User: A histidine on a loop of the target, an SCP domain-containing protein from an Oscillospiraceae bacterium, hydrogen-bonds to a minibinder's backbone. What surrounds it?

Target: MVKGWDTNNDGTYYFDQVYGTMAKGIVTIDGNLYLFDVDTGVMQASITTSEEAMADRVIELVNQERTSRGLQPLVKDDRLMVAAAARAKELSQRYSHTRPNGSECFTILWHLGIDYGYAGENIAMGQRTPEIVMNDWMNSSGHRANILNENYDCIGVGYTMVDGHPYWVQLFTGDFDL

Starting binder: MVLTKVSEKRYEDDDGTVTITIRYYRLDDGSFVAITTEEEIRNGIRLLSSSYRPVSLEEALAA

Here is the predicted structure of the unmutated complex.
């Protein structure tokens, strides 16, 4: 019976400590958020507590900007959080809205089963704090337009540090406008 | 999901600091979307944004 973390040629898995049940979907383990494939149980994304703290501060700042202007706050969505975390790590390979596999950035939403009528992505690299990256985004017309978009309902944010270089992602979704 | 590109517009400001590209696509169900990308270079920092929105046939073909 396997319990805890297990890595083989097919990927990384987690088996609960009581019955050895394979983790699937979005699971918190020792404070960290993970995505395991719902069919195979292979780990597809992870967010450490410190990465999530940086991301959560960005969400807080986004919602301060929105509510100060009379807009509804965006709702943090765990699937968007894991999607944005994966995108942040991809940025270290290719700093672009084009993913390393050549596909468009919004394809990550389909892979995770996220439905949307509207979507947006803001990316940045090099800023050391949530406050610095939010200031830069709010002073850029295209990025500010995403943050203040009335068609969005949900947000996820990714942050990672790769070889001393920080990468930031905001992902937004909204249902079809009425 | 397959996006079939229909048309594209591109705008640059006078000094090339901001580039905006709007790409229009037809979806398999016959509807249209626009994907707008913006790159801004400011103080040596590259900031990139993208948005995906439904659009009318008229907008998609007017480009």
């Amino acid at each position: 019976m396997v319990k805890g973390w297990d890595t083989n040629n097919d990927g990384t898995y987690y088996f609960d400590q009581v019955y050895g049940t394979m983790a699937k979907g979005i699971v918190t383990i020792d404070g960290n958020l993970y995505l395991f494939d719902v069919d195979t149980g292979v780990m597809q994304a992870s967010i450490t507590t410190s990465e999530e703290a940086m991301a959560d501060r960005v969400i807080e700042l986004v919602n301060q900007e929105r509510t100060s202007r009379g807009l509804q706050p965006l709702v943090k969505d765990d699937r968007l959080m894991v999607a944005a975390a994966a995108r942040a790590k991809e940025l270290s390979q290719r700093y672009s809205h084009t993913r390393p596999n050549g596909s468009e950035c919004f394809t990550i939403l389909w892979h995770l089963g996220i439905d949307y009528g509207y979507a947006g992505e803001n990316i940045a690299m090099g800023q050391r704090t949530p406050e610095i990256v939010m200031n830069d985004w709010m002073n850029s017309s295209g990025h500010r337009a995403n943050i203040l978009n009335e068609n969005y309902d949900c947000i996820g944010v990714g942050y990672t540090m790769v070889d001393g270089h920080p990468y930031w992602v905001q992902l937004f979704t909204g249902d079809f406008d009425l | 999901m397959v996006l079939t590109k229909v048309s594209e517009k591109r705008y640059e400001d006078d000094d090339g600091t901001v580039t905006i590209t709007i790409r229009y696509y037809r979806l398999d169900d016959g509807s249209f979307v626009a994907i707008t990308t913006e790159e801004e270079i400011r103080n040596g920092i590259r900031l990139l944004s993208s948005s995906y929105r439904p659009v009318s046939l008229e907008e998609a073909l007017a480009a």

Reply: The binder's fourth strand runs past that histidine, His97, and pairs with the target's backbone at Ala119, Glu121 and Ile123. Every structure and outcome here is a computed prediction, with no experiment behind it. Replaced residues are always the binder's, and the residues they touch are the target's.

User: Leu47 rests on His143, while Ser49 meets His97, Gly142 and His143. Do L47Y and S49A weaken binding?

Reply: No, they are predicted to strengthen it. Ala49 keeps the serine's contacts, and Tyr47 also reaches Asp136, so its larger ring may cover more of the target's helix. This becomes the parent sequence.

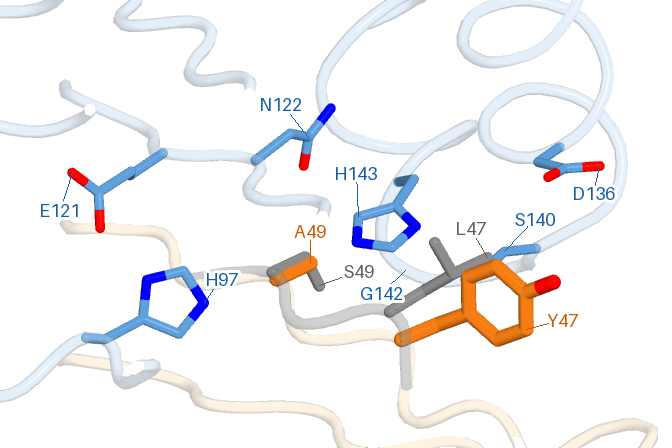
L47Y and S49A near His97, Asp136 and His143, with old side chains gray, new ones orange and target residues blue. These views use one predicted model apiece and draw its polar contacts as dashes; the discussion ignores those that don't recur across predictions.

User: Thr37 grazes His97, Glu40 hydrogen-bonds to Ser140, Arg46 grazes Tyr95, and Ala49 lies against Gly142. Do T37Q, E40N, R46I and A49S hurt binding?

Reply: Yes, predicted binding falls. Ile46 gains a backbone bond to Tyr95, and positions 37 and 49 change little. The shorter Asn40 loses the Ser140 bond, a possible cause.

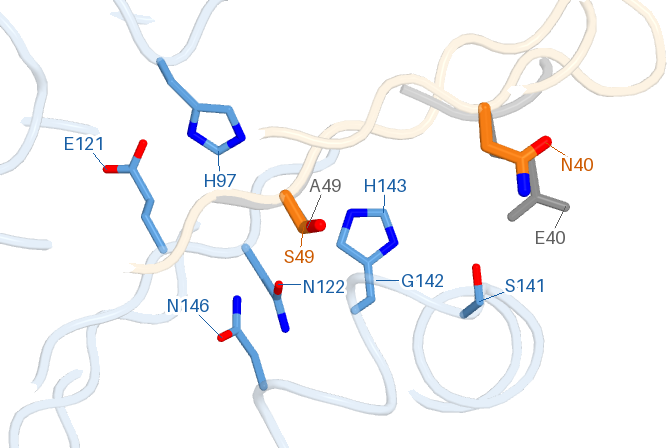
A49S and E40N beside His97, Ser141 and His143.

User: Leu48 nestles among Tyr95, His97 and Ile123, and Arg53 leans on Tyr118. Is L48A with R53Y a gain-of-binding variant?

Reply: No, it loses binding in the model. Tyr53 still meets Tyr118. Ala48 keeps its backbone bonds but stops packing against Tyr95 and His97, probably leaving that niche underfilled.

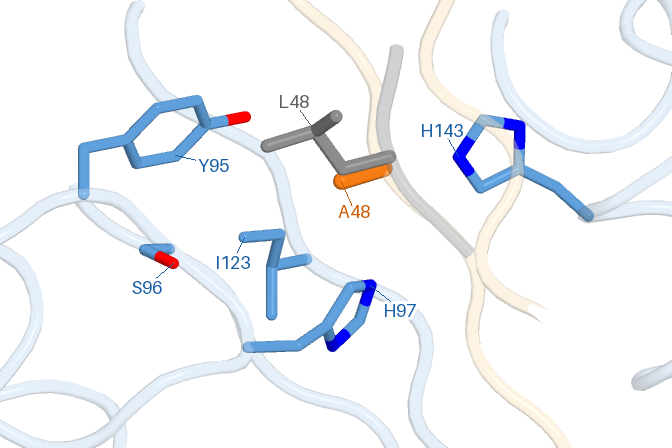
L48A among Tyr95, His97 and Ile123.

User: Leu48 fills that niche, and Ala49 sits against Gly142 and His143. How would you characterise L48K with A49R?

Reply: Predicted binding is severely impaired, and no reliable bound arrangement emerges. Long, charged side chains may fit poorly where the strand lies so close to the target.

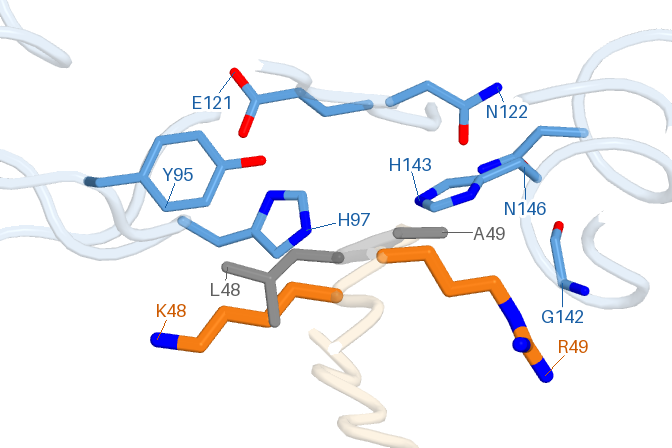
L48K and A49R near Tyr95, His97 and His143.

User: Tyr25 brushes Glu104, Tyr47 covers Asp136 and His143, Ala49 bonds to His97, and Ser51 skims Ala119 and its surroundings. Do Y25W, Y47R, A49P and S51A weaken binding?

Reply: Yes, greatly, according to the prediction, which cannot place the binder with confidence. Proline lacks a backbone NH and disrupts strands, making it a suspect among these replacements.

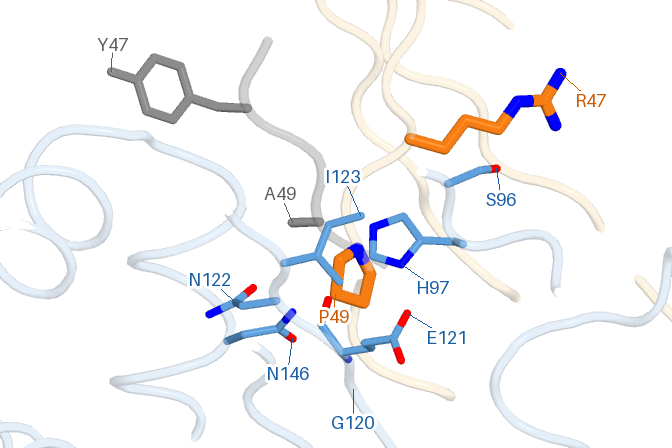
A49P and Y47R, overlaid on the parent's pose, near His97, Glu121 and Ile123.

User: Glu38 bonds to Ser141 and Gly142, Arg42 bonds to Asp136's backbone, Arg46 grazes Tyr95, and Tyr47 covers Asp136 and His143. Do E38Y, R42Q, R46F and Y47N hurt?

Reply: Yes, the modelled binding drops. Phe46 gains a backbone bond to Tyr95, but Tyr38 and Gln42 lose their hydrogen bonds and Asn47 packs only on His143. Thinner contact along this helix may be responsible.

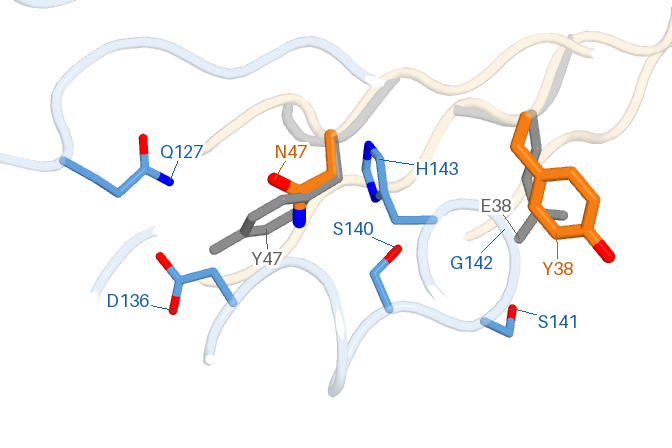
Y47N and E38Y beside Asp136, Ser141 and His143.

User: Ile41 has no steady partner, Ala49 meets Gly142 and His143, Ser50 packs on His97 and Phe106, and Tyr52 lies on Phe106, Tyr116, Gly117 and Ala119. Do I41R, A49S, S50A and Y52W together gain binding?

Reply: Yes, a gain is predicted. Arg41 stays free, and Ser49 and Ala50 preserve the existing contacts. Trp52 gives up Gly117 but reaches Trp110, as the binder's Leu3 now does too. A larger hydrophobic cluster is the likely benefit, though no replacement is tested alone. This is the new parent sequence.

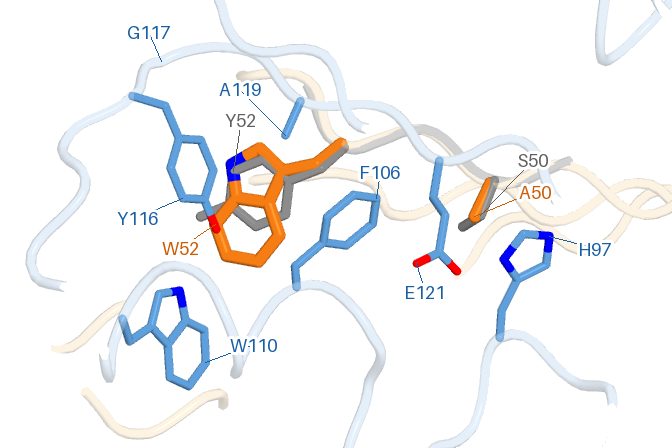
S50A and Y52W near His97, Phe106, Trp110 and Tyr116.

User: Arg42 now bonds to Asn139's backbone, Arg46 grazes Tyr95, and Ser49 and Ala50 both bond to His97. What comes of R42Y, R46P, S49A and A50E?

Reply: Predicted binding is much poorer. Tyr42 loses contact, and the binder's Ile35 leaves Glu104. Glu50 brings its negative charge close to that same glutamate, suggesting repulsion, while Pro46 may strain the strand.

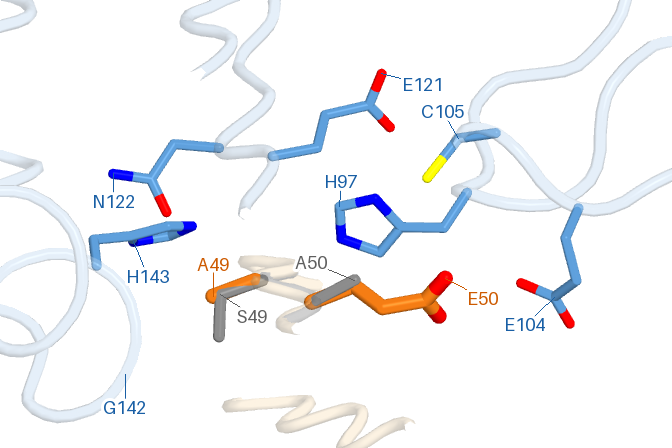
A50E and S49A near His97, Glu104 and His143.

User: Leu48 packs on Tyr95 and Ile123, and Arg53 on Tyr118. Do L48S and R53L weaken binding?

Reply: Yes, in the model they do. Leu53 keeps Tyr118. Ser48 adds a hydrogen bond to His97 but loses Tyr95, and the binder's Ala50 loses its own His97 bond. A small polar group seems a poor substitute for leucine's bulk.

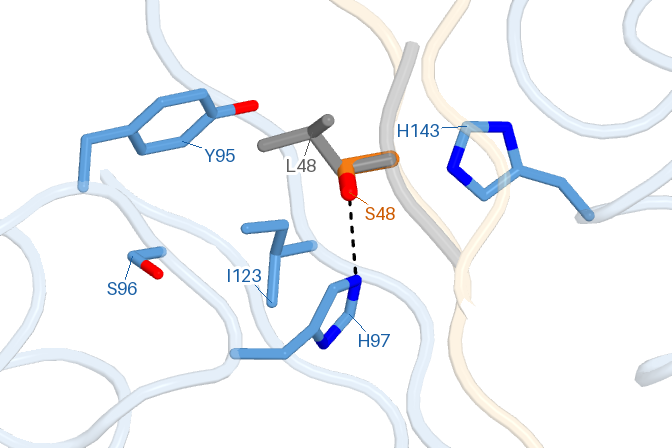
L48S beside Tyr95, His97 and Ile123.

User: Glu40 only skims Ser140 and Ser141, while Leu48 sits against Tyr95 and Ile123. Do E40D and L48F hurt?

Reply: Yes, predicted binding suffers badly, with no dependable placement of the binder. Since Glu40 has so little contact, an awkward fit of the rigid ring at 48 seems the likelier cause.

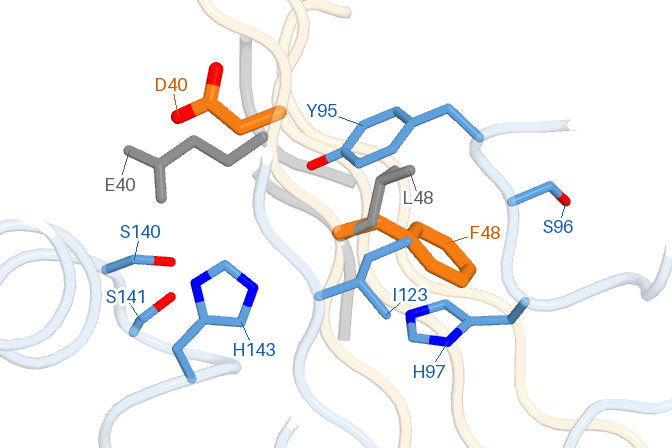
L48F and E40D, overlaid on the parent's pose, near Tyr95, Ile123 and Ser140.

User: Leu3 touches Trp110, Leu48 occupies its niche, Trp52 spans Phe106, Trp110, Tyr116 and Ala119, and Arg53 meets Tyr118. Is L3P, L48F, W52E and R53N a gain-of-binding combination?

Reply: No, a large loss is predicted. Pro3 keeps Trp110, Phe48 does enter the niche, and the binder's Arg23 gains a salt bridge to Glu104. However, Asn53 barely reaches Tyr118, and Glu52, though bonded to Tyr116, stops packing on Trp110 and Ala119. Putting charge on this aromatic patch is probably costly.

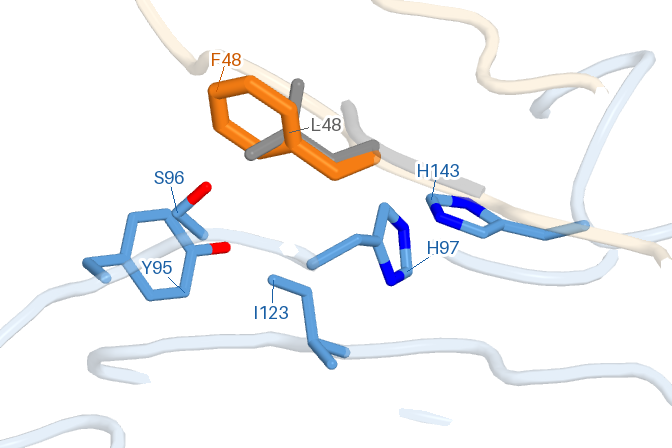
L48F among Tyr95, His97 and Ile123.

User: Leu3 meets Trp110, Arg42 bonds to Asn139, Arg46 brushes Tyr95, and Leu48 packs on Tyr95 and Ile123. How do L3W, R42V, R46Y and L48I fare?

Reply: Modelled binding is sharply impaired. Val42 loses contact, yet Trp3 adds Glu104 and Thr107, Tyr46 gains a backbone bond to Tyr95, and Ile48 still occupies the niche. The contacts don't explain so large a drop.

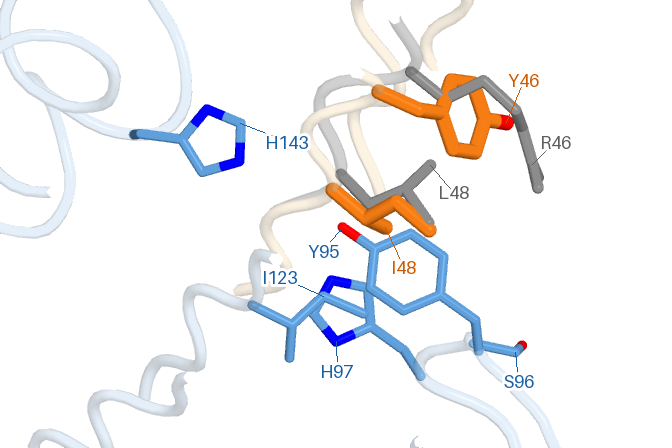
L48I and R46Y near Tyr95, His97 and Ile123.

User: Met1 rests on Trp110, and Arg42 bonds to Asn139. Do M1F and R42L weaken binding?

Reply: Yes, it is expected to weaken. Phe1 keeps Trp110, while Leu42 has no steady partner. Leucine may suit this polar edge poorly, though either replacement could be responsible.

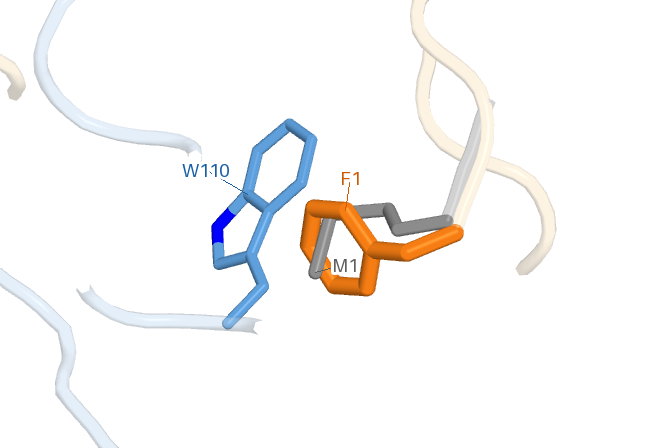
M1F beside Trp110.

User: Glu38 bonds to Ser141, and Arg42 to Asn139. Do E38I and R42K hurt?

Reply: No, predicted binding is essentially unchanged. Lys42 preserves both the positive charge and the bond. Ile38 trades its hydrogen bond for packing on Gly142, so that bond appears dispensable.

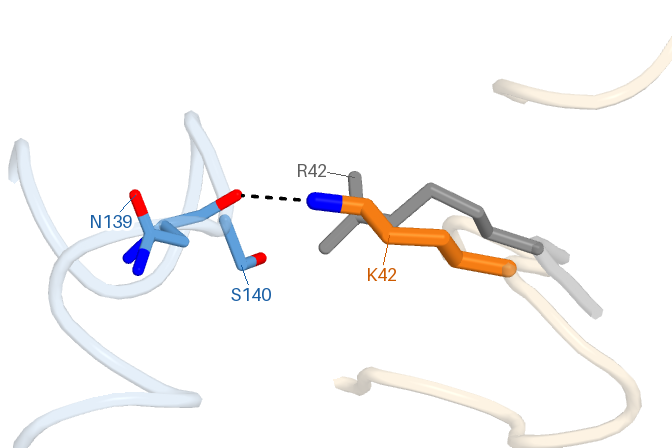
R42K beside Asn139 and Ser140.

User: Leu3 packs on Trp110, and Arg42 bonds to Asn139. Does L3S with R42D gain binding?

Reply: No, it loses heavily in the prediction. Neither new residue holds a steady contact. Serine probably depletes the hydrophobic cluster, and aspartate may be unwelcome near the target's Asp136 and backbone carbonyls.

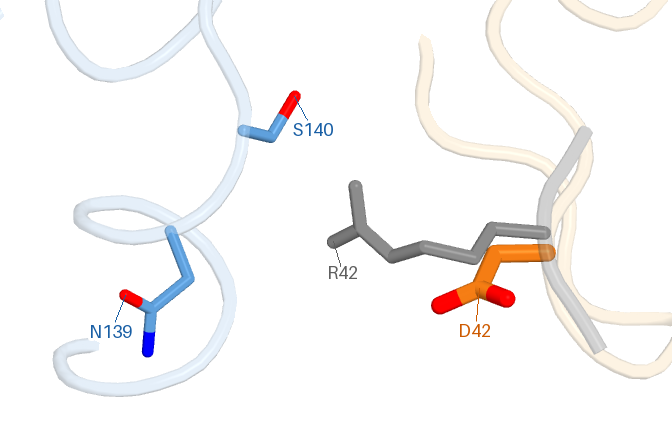
R42D near Asn139 and Ser140.

User: Glu38 bonds to Ser141, and Arg42 to Asn139. How would you characterise E38Q with R42Q?

Reply: Predicted binding is about the same. Gln38 keeps the Ser141 bond without a charge. Gln42 loses contact, which suggests that losing the Asn139 bond cannot alone explain the earlier declines.

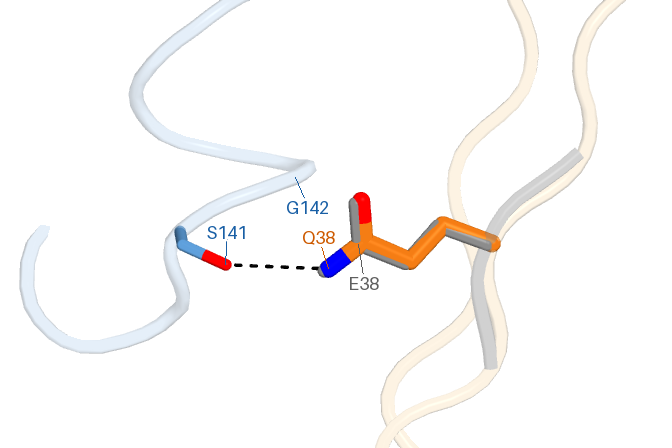
E38Q beside Ser141 and Gly142.

User: Which design is best overall, and what does this target want?

Reply: The best is the parent sequence from round seven, which differs from the start by I41R, L47Y, S50A and Y52W. It has a confidently modelled interface and far better predicted binding than the start.

Final binder: MVLTKVSEKRYEDDDGTVTITIRYYRLDDGSFVAITTEEERRNGIRYLSASWRPVSLEEALAA

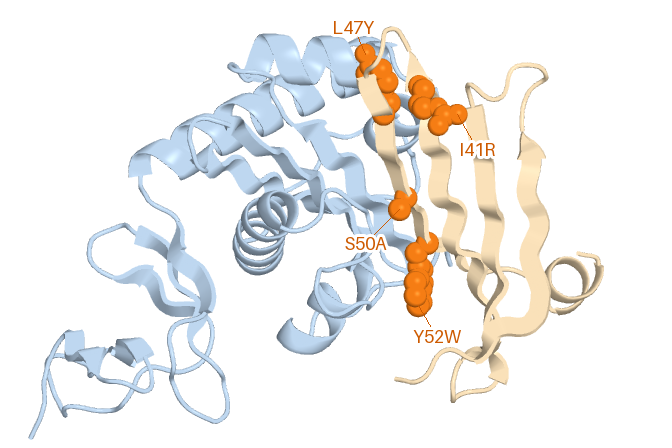
The final complex, with the target pale blue, the binder pale orange and changed side chains as orange spheres.

The predictions favor an unbroken binder strand that pairs with the target's strand and hydrogen-bonds to His97, His143 and Asn146. Along it, they favor tyrosine at 47 against His143, leucine at 48 between Tyr95 and Ile123, and small residues at 49 and 50. Tryptophan at 52, supported by Met1 and Leu3, suits the target's Phe106, Trp110 and Tyr116 patch, with Arg53 and Pro54 on Tyr118. Binder position 38 is more forgiving, and 42 accepts arginine, lysine or glutamine.

Because replacements come in groups, individual blame is uncertain. Still, the predictions argue against replacing Leu48, putting proline at 46 or 49, crowding 49 with arginine, placing acids at 42, 50 or 52, and stripping hydrophobic contact from Trp110.